A binder for this site on a thioredoxin-dependent peroxiredoxin from Bacillales faced a mostly helical surface crowded with lysine and arginine. These side chains pair a positive tip with a long nonpolar stem, and here they lay among tyrosine rings and small residues. Structures and outcomes alike were computed, so statements about binding describe the quality of a modelled interface, untested by experiment.

Target sequence: MNRLQLGDLAPSFSLPRAEGGEYSLQQDITERPGWRFVIFFRGSWCPVCNEELQEIQDSLSYFEGKDIHFTALSTDNQQDLKDMKDKHSLTFPVLADATEDILKQYGVYYHGEDSPYEDHGIHGEPAYYLLDEEGKIMYQQQQTSPFGRPHAKELRKIAAYIRKNLK

Starting nanobody: EVQLVESGGGLVQPGGSLRLSCAASDYTDSIVDDGWYRQAPGKGREFVAAIDFDGRLYYADSVKGRFTISRDNSKNTVYLQMNSLRAEDTAVYYCAAEVLGYDYEIYWGQGTQVTVSS

Residues were numbered sequentially along each chain, not by an antibody scheme. In the starting design, which served as the first lead, binder Asp33 and Glu98 formed salt bridges with target Lys66, and framework Phe47 lay against target Ser61, Gly65 and Lys66.

The first variant, Tyr58 to Glu with Leu100 to Ser, was predicted to weaken binding greatly. Tyr58 in CDR2 had rested against target Lys66, and Leu100 in CDR3 against target Tyr161. The variant could not be placed reliably. Loss of nonpolar surface was a plausible cause, although either mutation could have been responsible.

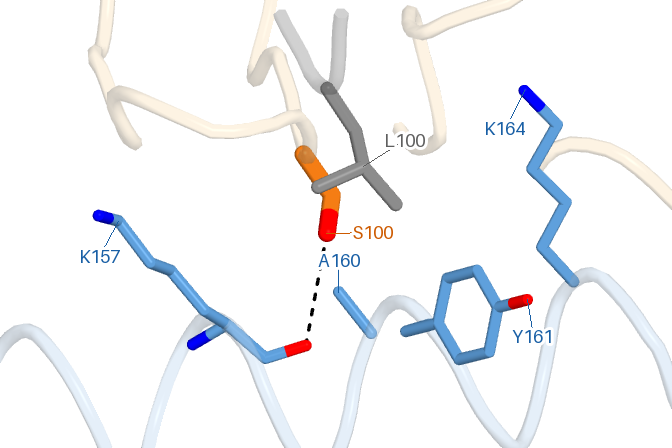
Leu100 to Ser is shown near target Lys157, Ala160, Tyr161 and Lys164, with the old side chain gray, the new one orange and target residues blue. Dashes in these pictures mark polar contacts in a single prediction; the text follows the consensus of the predictions, so the two can differ.

Asp103 to Gly with Tyr104 to Lys ranked far lower than the current lead. Asp103 had formed a salt bridge with target Lys157, while Tyr104 lay across target Lys153, Arg156 and Lys157. No dependable binding mode emerged, perhaps because removing an acid and adding a base made CDR3 a poor match for this positive patch.

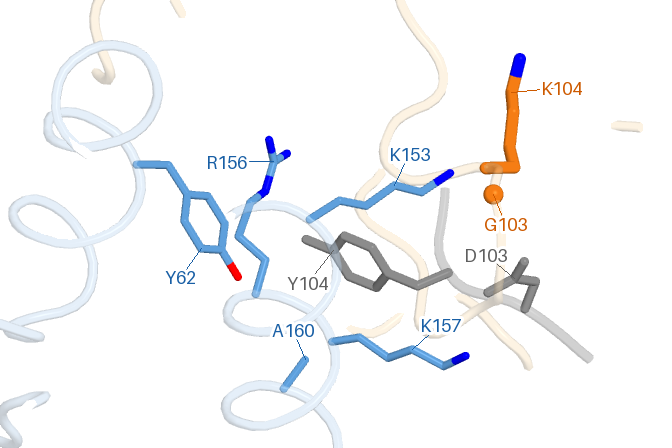
Tyr104 to Lys and Asp103 to Gly are overlaid on the earlier pose, with target Tyr62, Lys153, Arg156, Lys157 and Ala160.

Changing Phe53 to Met and Leu100 to Pro was predicted to destabilize the complex severely. The original residues had contacted target Lys164 and Tyr161, respectively. Proline restricts the backbone and may have distorted CDR3, but the model was too uncertain to show this.

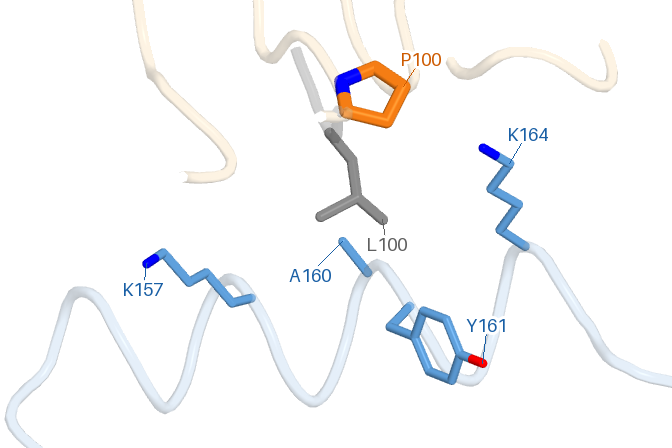
Leu100 to Pro is shown beside target Lys157, Ala160, Tyr161 and Lys164.

Phe53 to Asp with Tyr104 to Gln ranked about level with the current lead and was not adopted. Asp53 replaced ring packing against target Lys164 with a salt bridge. Gln104 held no lasting contact, and the bridge from binder Asp103 to target Lys157 disappeared, as did the hydrogen bond from Phe47 to target Ser61. The new charge pair and extra packing by binder Phe47, Glu98 and Leu100 may have offset these losses.

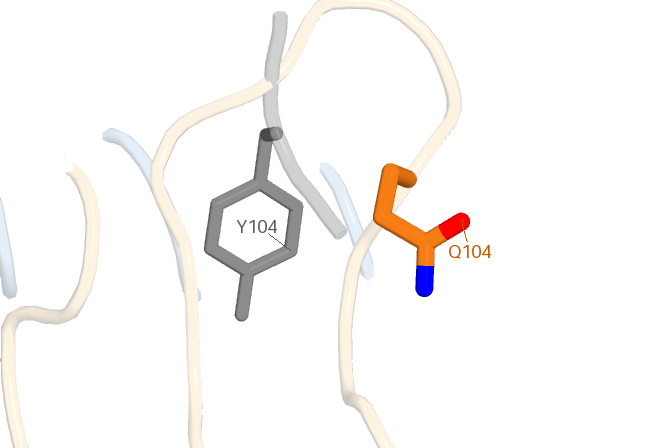
Tyr104 to Gln is shown with the old binder overlaid on the new pose.

A variant carrying Glu98 to Lys and Tyr104 to Asn was expected to be a much weaker binder. Glu98 had hydrogen-bonded to target Tyr62 and paired with target Lys66, so reversing its charge probably introduced repulsion. The Tyr104 ring was removed at the same time, and no credible placement was found.

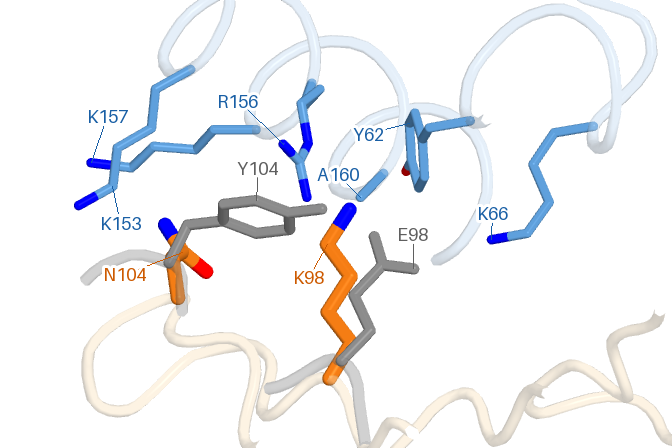
Tyr104 to Asn and Glu98 to Lys are overlaid on the earlier pose, with target residues including Tyr62, Lys66, Arg156 and Lys157.

Asp54 to Asn with Glu105 to Asp was predicted to diminish binding. Position 54, previously without a stable partner, only grazed target Arg163 and Lys164. Asp105 settled against target Lys153 and Lys157, where glutamate had merely brushed Lys153, but binder Asp103 lost its bridge to Lys157. That loss and the reduced negative charge may have outweighed the contacts gained here and elsewhere.

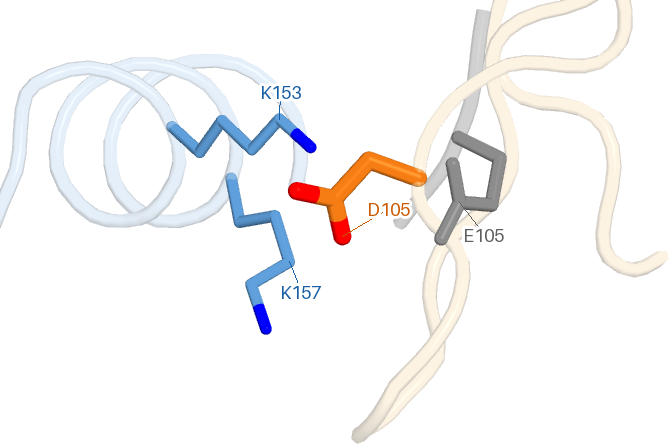
Glu105 to Asp is shown with target Lys153 and Lys157.

Leu100 to Ile with Ile106 to Phe was predicted to strengthen binding, and this variant became the current lead. Ile100 preserved the contact with target Tyr161, while Phe106 reached target Tyr62, where isoleucine had only skimmed target Arg156. Binder Ile31 also gained a backbone hydrogen bond to target Lys164, and Tyr58 added contact with target Gly65. Fuller packing was a likely explanation, though neither mutation was tested alone.

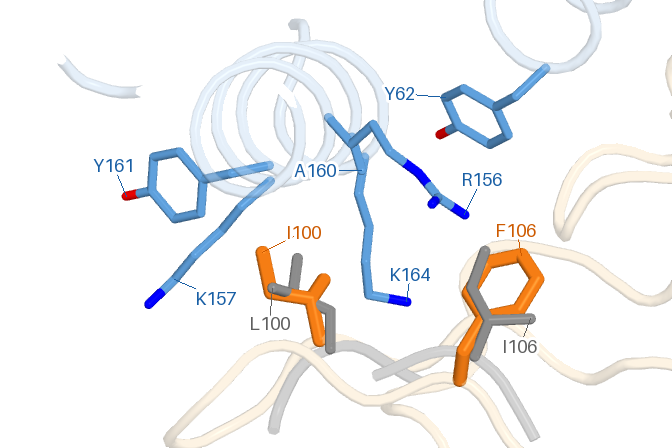
Leu100 to Ile and Ile106 to Phe are shown among target Tyr62, Arg156, Lys157, Ala160, Tyr161 and Lys164.

Against this lead, Ile31 to Thr with Asp54 to Arg ranked lower. Arg54 touched target Leu166 and hydrogen-bonded to its backbone, but Thr31 lost the backbone bond to target Lys164. The smaller, more polar side chain may have positioned CDR1 less well.

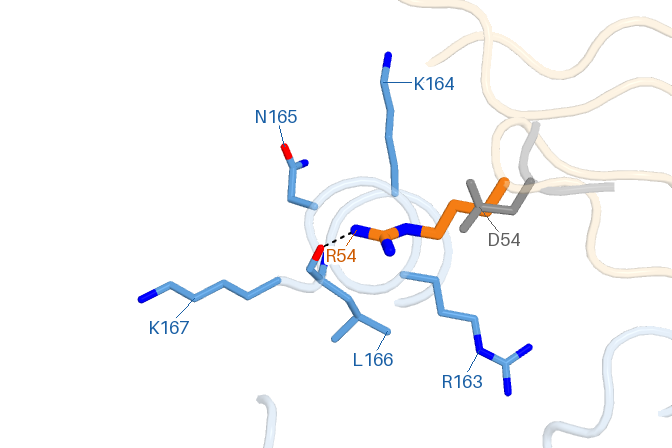
Asp54 to Arg is shown beside target Arg163, Lys164, Asn165, Leu166 and Lys167.

Asp33 to Glu with Tyr58 to Phe was predicted to diminish binding sharply. Asp33 had paired with target Lys66, and Tyr58 had covered target Gly65 and Lys66. Both mutations were conservative, suggesting that the acid's length or the tyrosine hydroxyl mattered, but without a trustworthy structure the contacts could not explain the result.

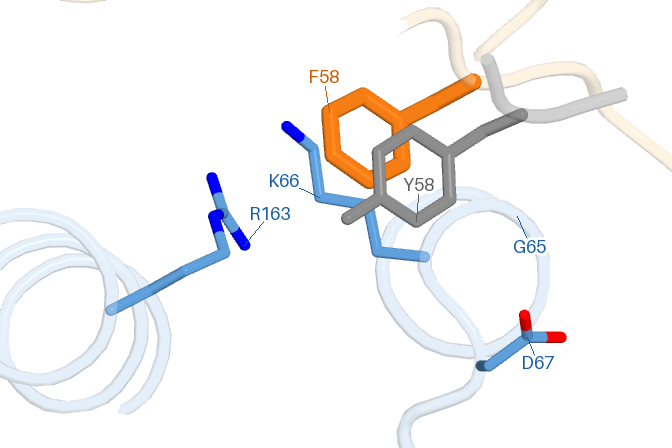
Tyr58 to Phe is shown with target Gly65, Lys66, Asp67 and Arg163.

With Tyr58 to Lys and Tyr104 to Leu, the nanobody was expected to be a far weaker binder. The rings had leaned on target Gly65 and Lys66 and on target Lys157, respectively. The variant's placement was unresolved, plausibly because it lacked both flat surfaces and brought a positive charge near target Lys66.

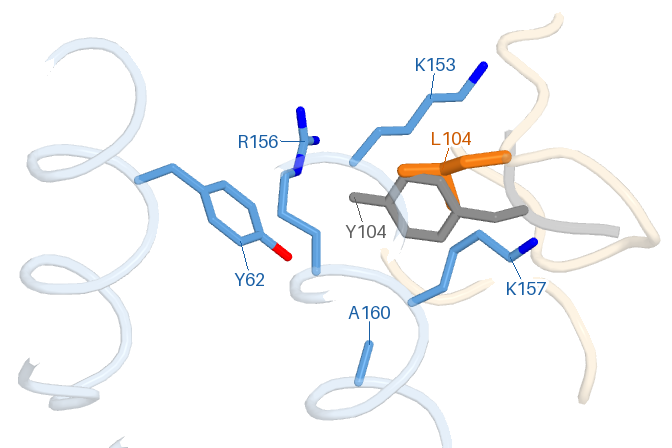
Tyr104 to Leu is shown among target Tyr62, Lys153, Arg156, Lys157 and Ala160.

Val32 to Glu with Tyr104 to Phe ranked far lower. In the current lead, Val32 touched target Ala160 and Tyr104 touched target Lys157. A carboxylate against alanine could be costly to desolvate, and the missing hydroxyl might also have mattered, but no reliable complex was obtained to distinguish these ideas.

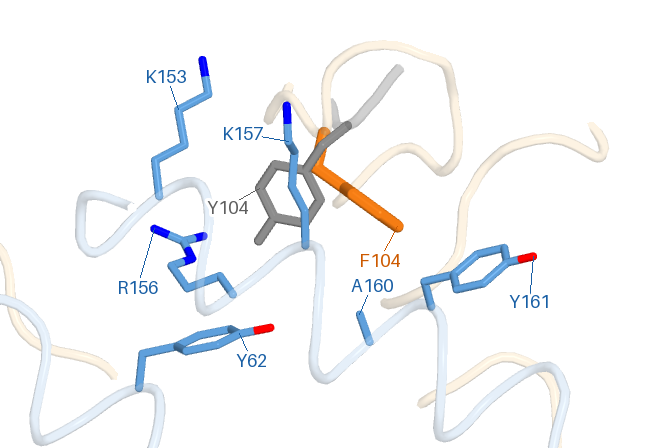
Tyr104 to Phe is shown among target Tyr62, Lys153, Arg156, Lys157, Ala160 and Tyr161.

Asp54 to Arg with Arg56 to Lys was predicted to stabilize the complex, and both mutations were carried forward. Where aspartate had found no steady partner, Arg54 hydrogen-bonded to the backbone of target Arg163 and Leu166. Lys56 gave up a salt bridge to target Asp67. Arginine's reach toward backbone carbonyls apparently compensated, which suggested that Thr31 had been the liability in the earlier Arg54 variant.

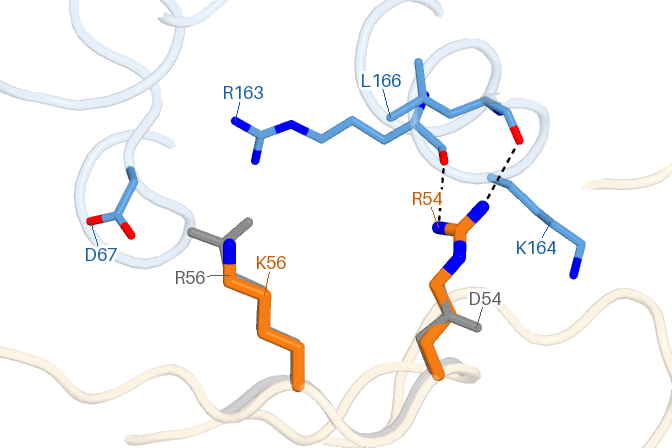
Asp54 to Arg and Arg56 to Lys are shown with target Asp67, Arg163, Lys164 and Leu166.

Combining Asp29 to Tyr with Ile31 to Thr was predicted to weaken binding. Position 29 kept its backbone hydrogen bond to target Lys164, whereas position 31 again lost its own, and binder Tyr104 lost contact with target Arg156. The repetition pointed toward Thr31 without isolating it.

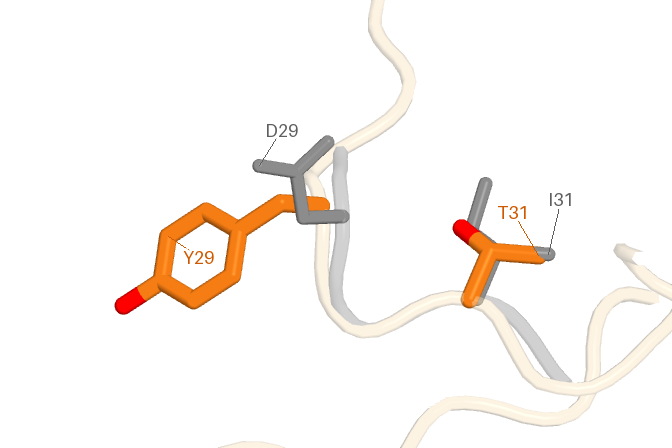
Ile31 to Thr and Asp29 to Tyr are shown with no target residue near enough to draw.

The variant with Phe53 to Leu and Tyr58 to Trp ranked lower. Leu53 lost the contact with target Lys164, and binder Ile31 lost its hydrogen bond to that residue, although Arg54 gained one. Trp58 kept target Lys66 and reached target Arg163, but binder Lys56 now sat near that arginine, probably adding repulsion.

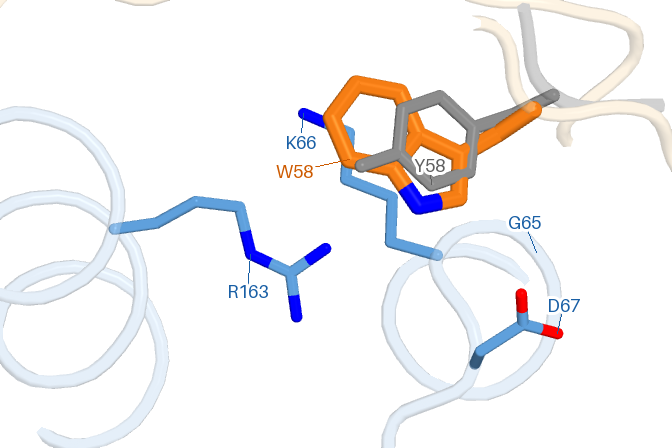
Tyr58 to Trp is shown with target Gly65, Lys66, Asp67 and Arg163.

Val32 to Leu with Phe106 to Met was predicted to boost binding and was retained. The longer Leu32 added target Arg163 to valine's contacts with target Ala160 and Lys164. Binder Asp33 and Glu98 both gained salt bridges to Arg163, and Ile100 reached Lys164. Met106 left target Tyr62 and only brushed target Arg156, while Phe47 lost packing against target Ser61. The gains around Arg163 seemed to outweigh these losses, though the two mutations were not separated.

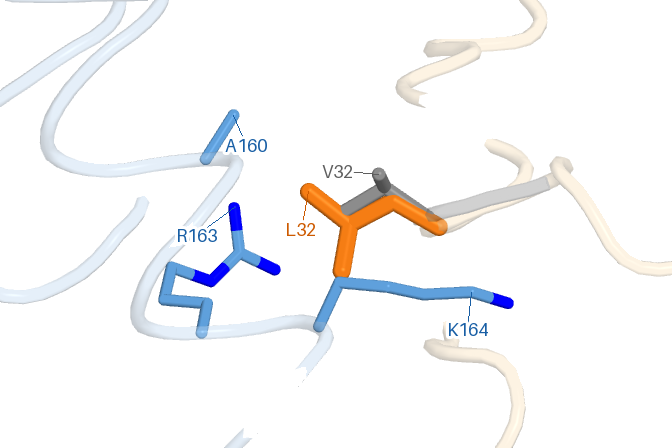
Val32 to Leu is shown with target Ala160, Arg163 and Lys164.

This variant was the best overall and ranked far higher than the start, with a confidently predicted interface. Its net mutations were Val32 to Leu, Asp54 to Arg, Arg56 to Lys, Leu100 to Ile and Ile106 to Met.

Final nanobody: EVQLVESGGGLVQPGGSLRLSCAASDYTDSILDDGWYRQAPGKGREFVAAIDFRGKLYYADSVKGRFTISRDNSKNTVYLQMNSLRAEDTAVYYCAAEVIGYDYEMYWGQGTQVTVSS

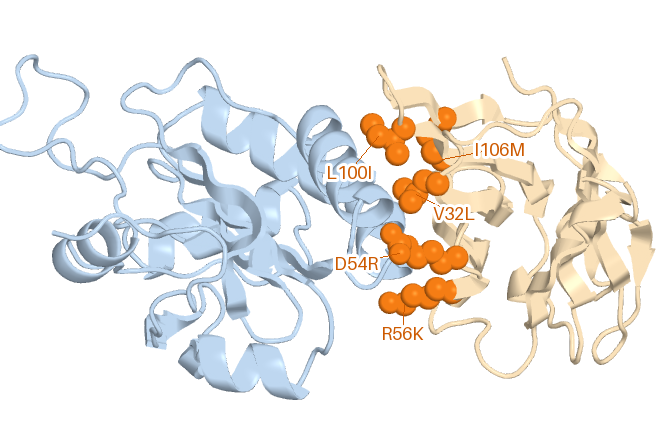
The whole complex is shown with the target pale blue, the binder pale orange and side chains that differ from the start as orange spheres.

Overall, the predictions favored a binder that engaged both the tips and the stems of the target's basic residues. Acids at binder positions 33 and 98 paired with target Lys66 and Arg163, while aliphatic Leu32 and Ile100 covered the patch around target Ala160, Tyr161 and Lys164. Rings at binder positions 47, 53, 58 and 104 lay against lysine and arginine. Binder Asp29 and Ile31 held target Lys164 through backbone hydrogen bonds, and a long donor at position 54 reached the backbone of target Lys164 and Leu166.

Because mutations came in pairs, the features to avoid remained inferences: serine or proline at binder position 100, threonine at 31, an acid at 32, and lysine at 58, 98 or 104. Every variant replacing Tyr58 ranked lower, and losing Tyr104 was tolerated only as glutamine alongside Asp53, so the predictions favored keeping both tyrosines.